Client: Which surface of the target, a bacterial DUF520 family protein, does my nanobody cover?
The target sequence is: MPTFDIVSKYDIQEVENSVNMVTRDITNRYDFRGSDTTITFNKKEGSIKIESDSDMRISAVRDMLEKRAIGRSVALKTFKFNDIEKGSGMTVRQKVELQEGISKENAKKVNKMIKDREKNR
The starting nanobody is: QVQLQESGGGLVQSGGSLRLSCAASRNISSFLLMGWYRQAPGNQRELVASIAETGNTFYVDSVKGRFTISRDIAENTVYLQMNSLNPEDTAVYYCKGQILEGSTQLRYWGKGTQVTVSS

A model of the two together, with the target as the first chain:
């Protein structure tokens, strides 16, 4: 069975741009004022951390992240949203792990391999 | 490195006015959010008013209509005009600035200025 690297790296800069846009969105929304809500991108770990005072605000930040990511051509499958968990005090947090996806080039290679085996090619 | 320096605190009678100033060592147009917090003895520090990079302002209910936050970009200064002061406004007032560098949010606090409102 032939093997090749079918995992493509997400665009780190566009993820950072998306997170920064969400940070600005949070600071400009009246319904977030006083909530101490943050979104932080850890480039070394390849993860995003959302912290807030309520599950509802965590969900709103997730919606903003997804919208901003679409606008910057970052595939939503890049984001694996883990369960919301309790932080210190009355805070809640959500870790978002960044996943690598299958590239169009690698998907074509897999399809060609399948097609070749069927046609004895 | 960012430094924030408050001034304008003092003793004032009930019904009086004070204007607090927060001078920044960095261009304030680069701040995502600047704001004023206050802490009375025995209490937690609480948000009073804030101003975003867009100019949008926020006030807690207890100060709406009495306090006005503003900024002067040319002087790198944020102001809090406090009118119709009452003894419950007595606290140490702190300036806070929030900056985004890359994907890291940095928060800076001033040393605080005392506001005392006598009855």
């Amino acid at each position: 069975m032939p093997t090749f690297d079918i995992v493509s790296k997400y665009d780190i800069q566009e993820v950072e741009n998306s997170v920064n846009m969400v940070t600005r969105d949070i600071t400009n929304r009246y319904d977030f004022r006083g909530s101490d809500t943050t979104i932080t991108f850890n480039k070394k770990e390849g993860s995003i951390k959302i912290e807030s005072d309520s599950d509802m605000r965590i969900s709103a930040v997730r919606d903003m992240l997804e919208k901003r990511a679409i606008g910057r051509s970052v595939a939503l499958k890049t984001f694996k949203f883990n369960d919301i968990e309790k932080g210190s005090g009355m805070t809640v947090r959500q870790k978002v792990e960044l996943q690598e996806g299958i590239s169009k080039e690698n998907a074509k290679k897999v399809n060609k391999m399948i097609k070749d085996r069927e046609k004895n090619r | 490195q960012v430094q924030l320096q408050e001034s304008g605190g003092g003793l004032v009678q009930s019904g009086g006015s004070l204007r607090l100033s927060c001078a920044a060592s960095r261009n304030i147009s680069s701040f995502l959010l600047m704001g004023w917090y206050r802490q009375a003895p025995g209490n937690q520090r609480e948000l009073v008013a804030s101003i975003a990079e867009t100019g949008n302002t926020f006030y807690v209910d207890s100060v709406k209509g009495r306090f006005t936050i503003s900024r002067d970009i040319a002087e790198n200064t944020v102001y809090l005009q406090m009118n119709s002061l009452n003894p419950e406004d007595t606290a140490v007032y702190y300036c806070k600035g929030q900056i985004l560098e890359g994907s890291t949010q940095l928060r800076y606090w001033g040393k605080g200025t005392q506001v005392t409102v006598s009855s």

Consultant: It covers one face of a helix, from target Glu16 to Asn28, along with the loop around Arg33 and the strand around Ile39. The nanobody's CDR3 lies over the early part of that helix and the strand, CDR1 over the middle, and CDR2 over the far end and the loop. Numbering is sequential along each chain, without an antibody scheme. All the structures and binding effects here are computed predictions rather than measurements.

Client: Each variant builds on the best so far, the working design. Is Thr104Val predicted to give a stronger binder, a weaker one, or no change?

Consultant: A weaker one. Binder Thr104, in CDR3, has no lasting contact with the target, and the valine variant cannot be placed reliably. The contacts don't explain the loss.

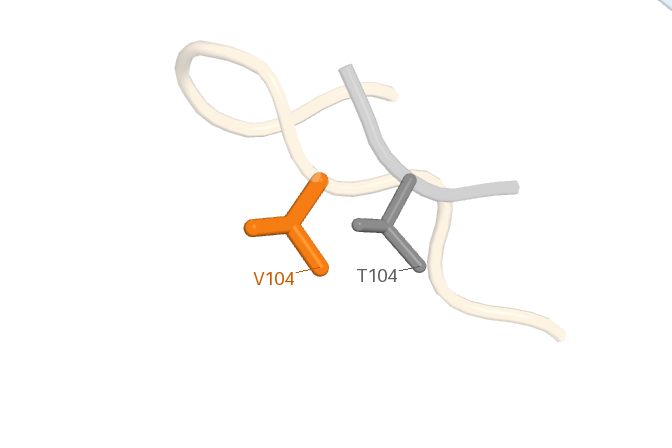
Thr104Val has no target residue near enough to draw; close-ups show old side chains in gray, new ones in orange and target residues in blue. Here and below, any dashes link polar atoms that lie close in one sampled model; the text counts only contacts that most of the models share.

Client: True or false: Phe58Trp with Arg107Ile weakens predicted binding.

Consultant: True. Phe58 in CDR2 rests against target Arg33, while Arg107 in CDR3 grazes target Thr38. With a larger ring at one site and no charge at the other, the binding arrangement becomes uncertain. Either change could be responsible.

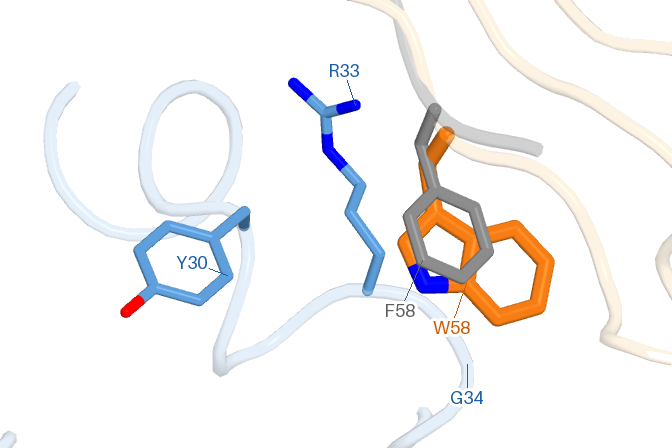
Phe58Trp is shown with target Tyr30, Arg33 and Gly34.

Client: Is Leu100Gln expected to increase affinity?

Consultant: No, a decrease is expected. Leu100 in CDR3 lies against target Asn20. Glutamine could in principle hydrogen-bond there, but no dependable complex emerges, which suggests that leucine's nonpolar surface or shape matters.

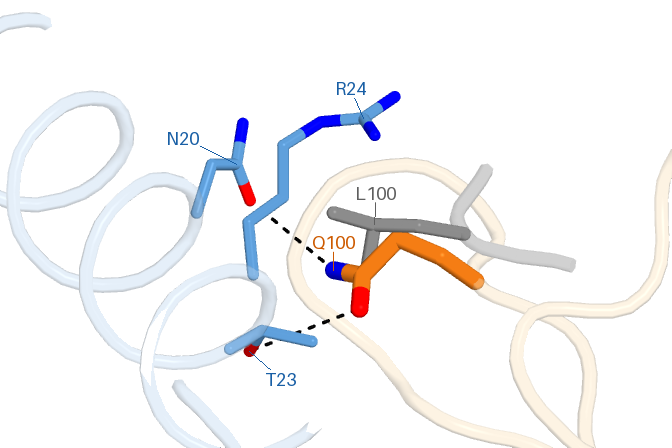
Leu100Gln is shown with target Asn20, Thr23 and Arg24.

Client: Does Leu32Glu improve or worsen modelled binding?

Consultant: It worsens it. Leu32 in CDR1 sits against target Arg24 and Thr27, and with glutamate the placement is doubtful. Binder Glu53 already forms a salt bridge with Arg24, so another acid may add little while sacrificing nonpolar contact.

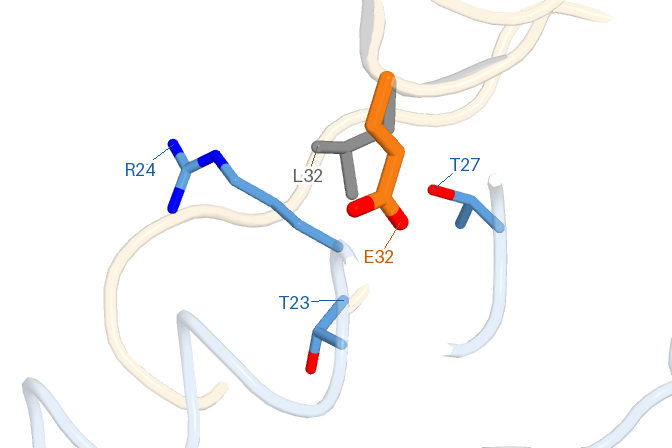
Leu32Glu, laid onto the earlier design's pose, is shown with target Thr23, Arg24 and Thr27.

Client: True or false: the Leu100Phe variant is predicted to bind less tightly than the working design.

Consultant: True. Phenylalanine is also nonpolar, yet leucine's contact with target Asn20 gives way to an uncertain fit. A rigid ring may be the wrong shape for this part of the helix.

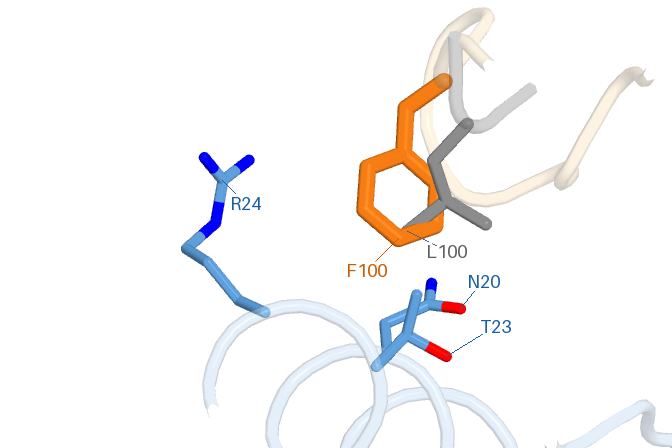
Leu100Phe is shown with target Asn20, Thr23 and Arg24.

Client: Does Leu32Val strengthen or weaken the predicted complex?

Consultant: It weakens it, and no trustworthy arrangement is found. Valine is shorter and may not reach target Arg24 and Thr27 as leucine does. The starting sequence remains the working design.

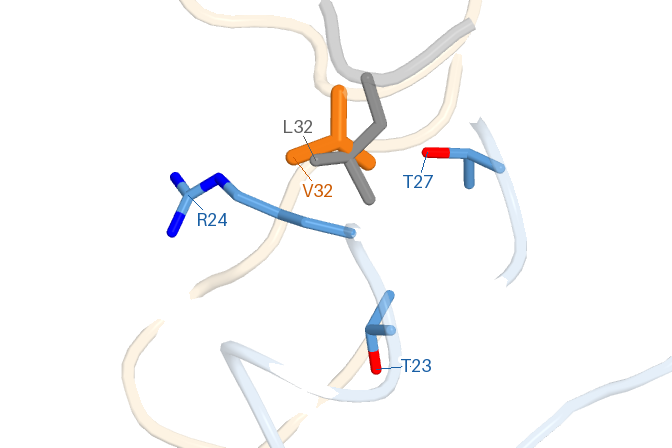
Leu32Val is shown with target Thr23, Arg24 and Thr27.

Client: Where do the predictions put Ala52Asn: stronger, weaker or unchanged?

Consultant: Stronger. Ala52 in CDR2 only brushes target Thr27, Asn28 and Arg33. Asparagine hydrogen-bonds to Thr27, including its backbone, and to Asn28. Its amide can both donate and accept, which probably suits this polar end of the helix. Binder Leu32 also gains contact with target Thr23, and binder Asn56 a hydrogen bond to Arg33. This becomes the working design.

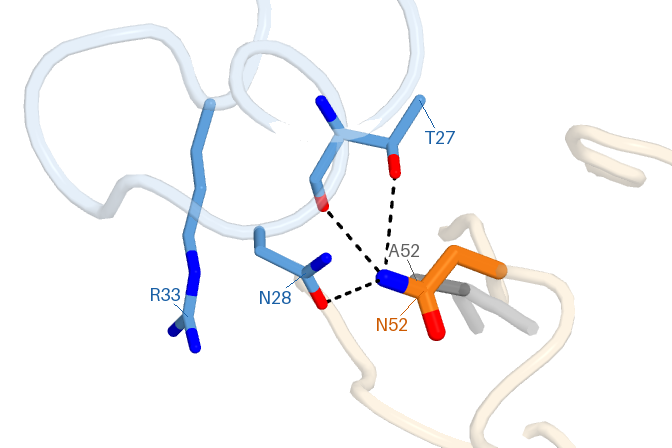
Ala52Asn is shown with target Thr27, Asn28 and Arg33.

Client: True or false: Asn52Asp makes it a weaker binder in the predictions.

Consultant: True, much weaker, with no reliable placement. Aspartate has nearly the same shape but is charged and cannot donate hydrogen bonds through its side chain. I infer that the bonds to target Thr27 and Asn28 depend on the neutral amide.

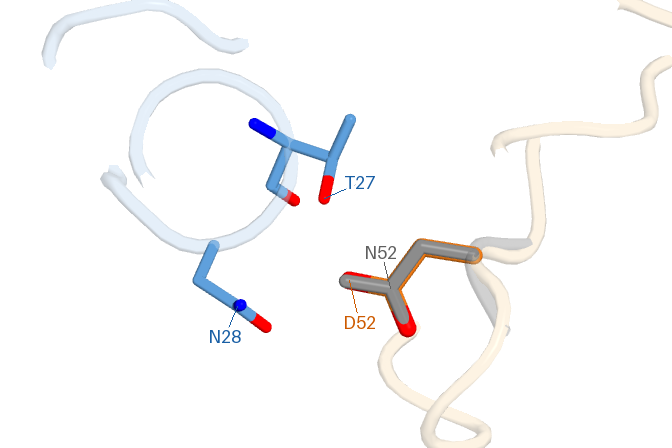
Asn52Asp, laid onto the earlier design's pose, is shown with target Thr27 and Asn28.

Client: Should I expect higher affinity from Asn56Asp with Thr57Tyr?

Consultant: No, expect a large decrease. In CDR2, Asn56 hydrogen-bonds to target Arg33 and Thr57 skims it. An acid and an aromatic ring are both plausible partners for arginine, yet the pair leaves the complex unresolved. Their effects can't be separated.

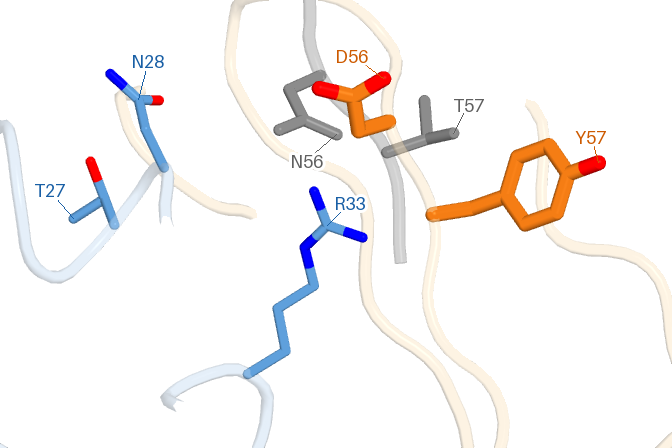
Asn56Asp and Thr57Tyr are shown with target Thr27, Asn28 and Arg33.

Client: Can you tell me whether Thr57Ser with Leu100Met improves or worsens predicted binding?

Consultant: It worsens it greatly. Thr57 has only that light contact with target Arg33, while Leu100 now rests on target Asn20 and Thr23. The variant has no convincing fit. Losing leucine would be consistent with the earlier results, but the serine may contribute too.

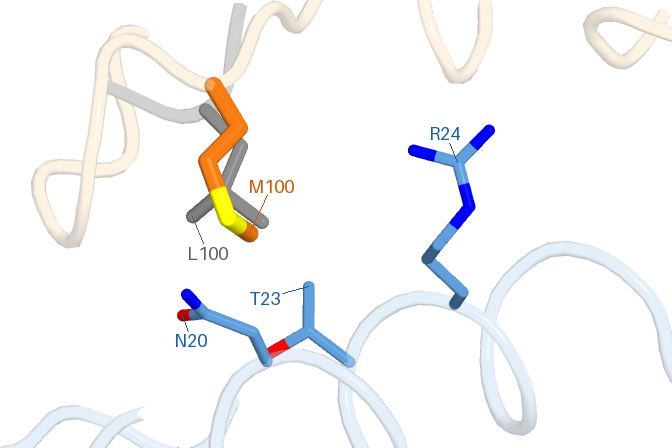
Leu100Met is shown with target Asn20, Thr23 and Arg24.

Client: True or false: the Gly102Arg variant is expected to bind less tightly than the working design.

Consultant: True, far less tightly. Gly102 in CDR3 hydrogen-bonds through its backbone to target Asn20, and with arginine the placement becomes unreliable. Glycine's small size and flexibility may be what allow that close approach.

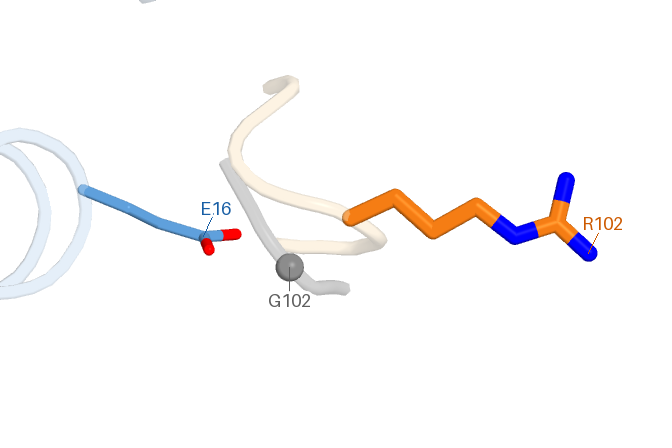
Gly102Arg is shown with target Glu16.

Client: Does Gly102Arg together with Ser103Ala strengthen or weaken the modelled complex?

Consultant: It weakens it sharply, again with no clear arrangement. Next to the glycine, Ser103 touches target Glu16 and Phe41, hydrogen-bonding to Glu16 through its own backbone and also to the backbone of Phe41. Arginine alone is already very costly, so this says little about alanine.

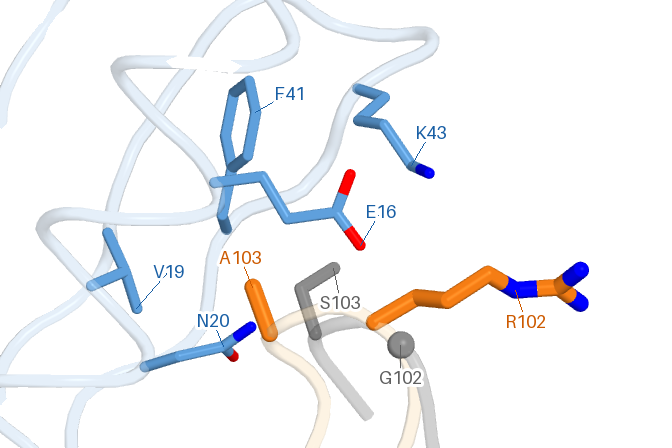
Gly102Arg and Ser103Ala are shown with target Glu16, Val19, Asn20, Phe41 and Lys43.

Client: How would you class predicted binding for Tyr59Phe with Arg107Lys: stronger, weaker or the same?

Consultant: Stronger. Tyr59 in CDR2 has no steady contact, whereas phenylalanine just reaches target Tyr30. Arg107 by now forms a salt bridge with target Asp36, and lysine preserves it. Binder Asn56 switches its hydrogen bond from target Arg33 to Asn28. These modest shifts don't reveal which change helps, and both enter the working design.

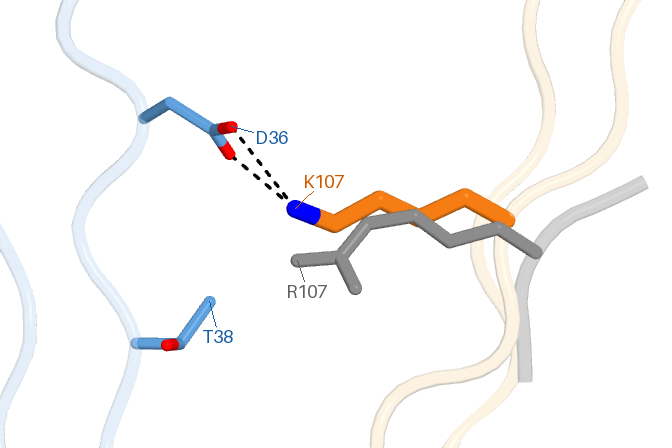
Arg107Lys is shown with target Asp36 and Thr38.

Client: True or false: Asn52Lys is predicted to weaken binding.

Consultant: True, and by a lot. Asparagine's hydrogen bonds to target Thr27 and Asn28 give way to an undetermined complex. Lysine is long and charged, and with aspartate also faring badly, the site seems to favor a compact, neutral, polar group.

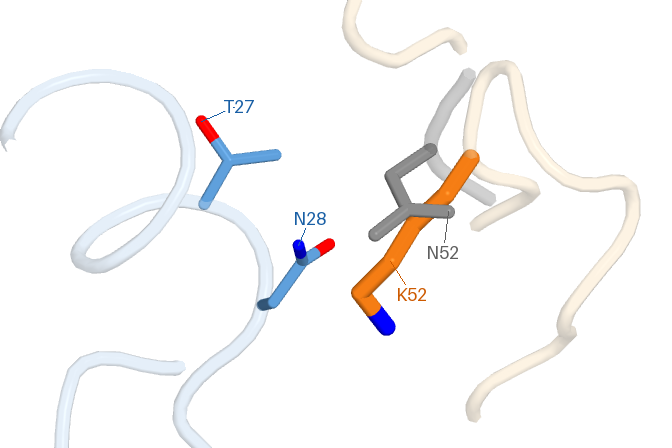
Asn52Lys is shown with target Thr27 and Asn28.

Client: On the current working design, is Gly102Arg expected to raise affinity?

Consultant: No, a decrease is expected. This time the contacts can be read: the backbone bond to target Asn20 is gone, and the arginine sits near target Lys43, another positive charge. Binder Ser103 gains a hydrogen bond to target Glu16 but loses the one to the Phe41 backbone. Repulsion and a disturbed loop probably both contribute.

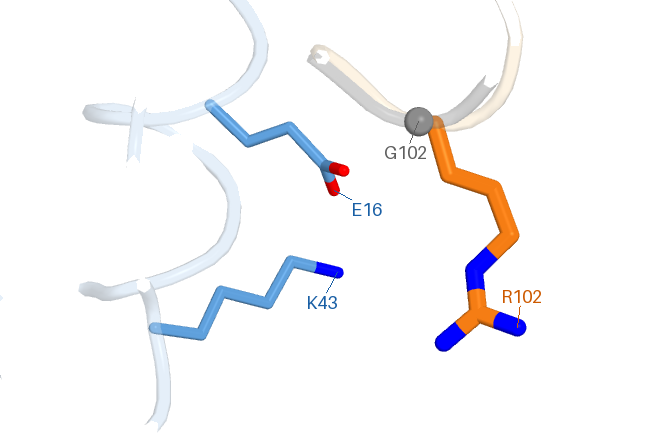
Gly102Arg is shown with target Glu16 and Lys43.

Client: Does Leu100Tyr improve or worsen computed binding?

Consultant: It worsens it substantially. Leucine lies against target Asn20 and Thr23, while the tyrosine variant finds no credible position. As with phenylalanine, the ring may be too bulky.

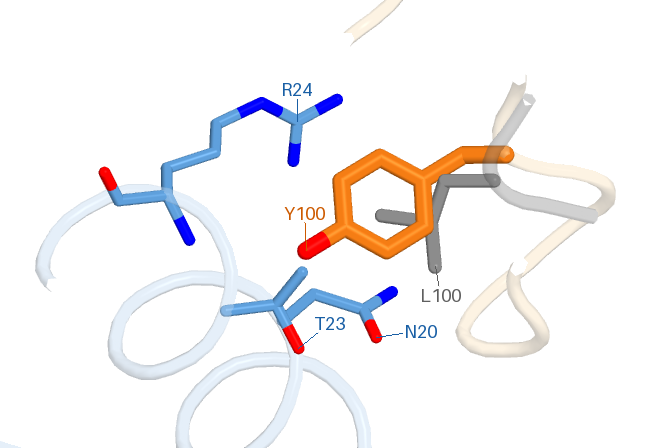
Leu100Tyr, laid onto the earlier design's pose, is shown with target Asn20, Thr23 and Arg24.

Client: True or false: the Phe58Ser variant is modelled as binding less tightly than the working design.

Consultant: False, it is predicted to bind more tightly. Phe58 contacts target Tyr30 and Arg33, and serine keeps only Tyr30. However, the backbone of binder Phe59 gains a hydrogen bond to Arg33, so removing the ring may let CDR2 settle closer. Although binder Leu32 loses contact with target Arg24, this becomes the working design.

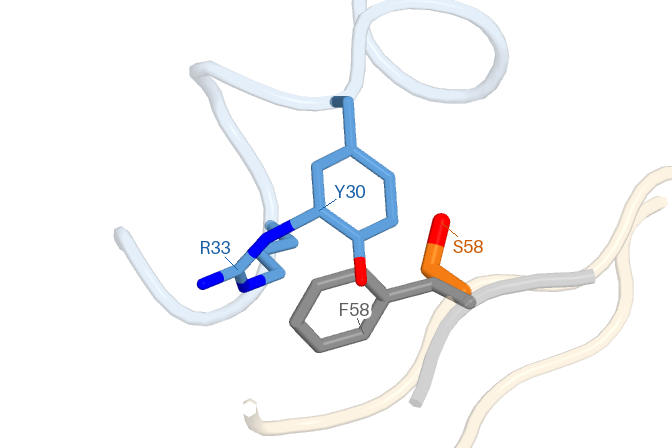
Phe58Ser is shown with target Tyr30 and Arg33.

Client: With that serine in place, does Gly102Arg plus Ser103Ala strengthen or weaken the predicted complex?

Consultant: It weakens it severely. Arg102 touches target Glu16 but loses glycine's bond to Asn20 and again lies near Lys43. Serine's contact with target Phe41 and its backbone is replaced by alanine lying against Glu16, Val19 and Phe41, with backbone hydrogen bonds to Asn20 and Phe41. Binder Leu32 and Ser58 also pick up target Arg24 and Arg33, respectively. The added contacts don't account for the decline; the like charges may, though alanine's share is unknown.

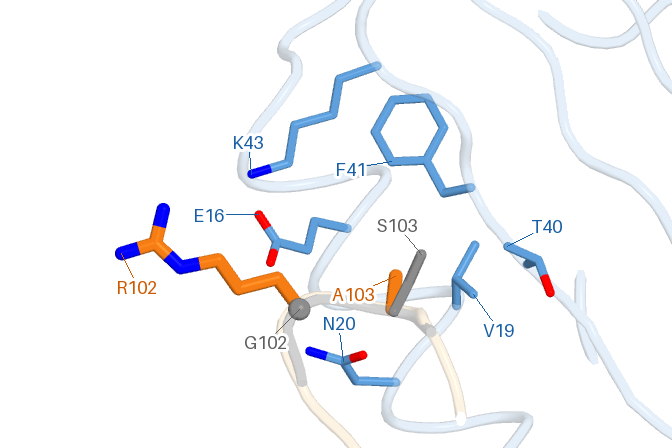
Gly102Arg and Ser103Ala are shown with target Glu16, Val19, Asn20, Thr40, Phe41 and Lys43.

Client: Which design comes out best overall?

Consultant: The one carrying Ala52Asn, Phe58Ser, Tyr59Phe and Arg107Lys. Its predicted binding is far better than the starting nanobody's, though the modelled interface is only moderately certain.
Its sequence is: QVQLQESGGGLVQSGGSLRLSCAASRNISSFLLMGWYRQAPGNQRELVASINETGNTSFVDSVKGRFTISRDIAENTVYLQMNSLNPEDTAVYYCKGQILEGSTQLKYWGKGTQVTVSS

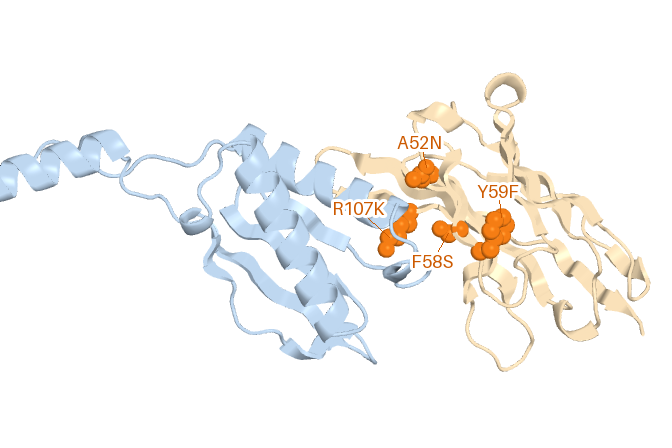
The whole final complex has the target in pale blue and the binder in pale orange, with side chains that differ from the start as orange spheres.

Client: So what does this target want from a binder?

Consultant: Along the helix, the predictions favor leucines at binder positions 32 and 100, covering target Asn20, Thr23 and Thr27. At its far end they favor neutral amides, with binder Asn52 bonding to Thr27 and Asn28, and Asn56 to Asn28. A small serine suits position 58, beside the backbone bonds from Phe59 to target Tyr30 and Arg33. In CDR3, Gly102 reaches target Asn20, Ser103 meets Phe41, and Gln105 rests on Thr23 and Thr38.

Salt bridges join binder Glu53 to target Arg24, Lys107 to Asp36, and framework Asp61 to Arg33, while framework Leu47 lies against target Arg33 and Gly34. Of these, only position 107 is varied, and never alone.

The predictions argue against either charge at binder position 52, glutamate or valine at 32, glutamine or aromatic rings at 100, valine at 104, and arginine at 102, near target Lys43. Overall they favor compact side chains that leave room for close hydrogen bonding.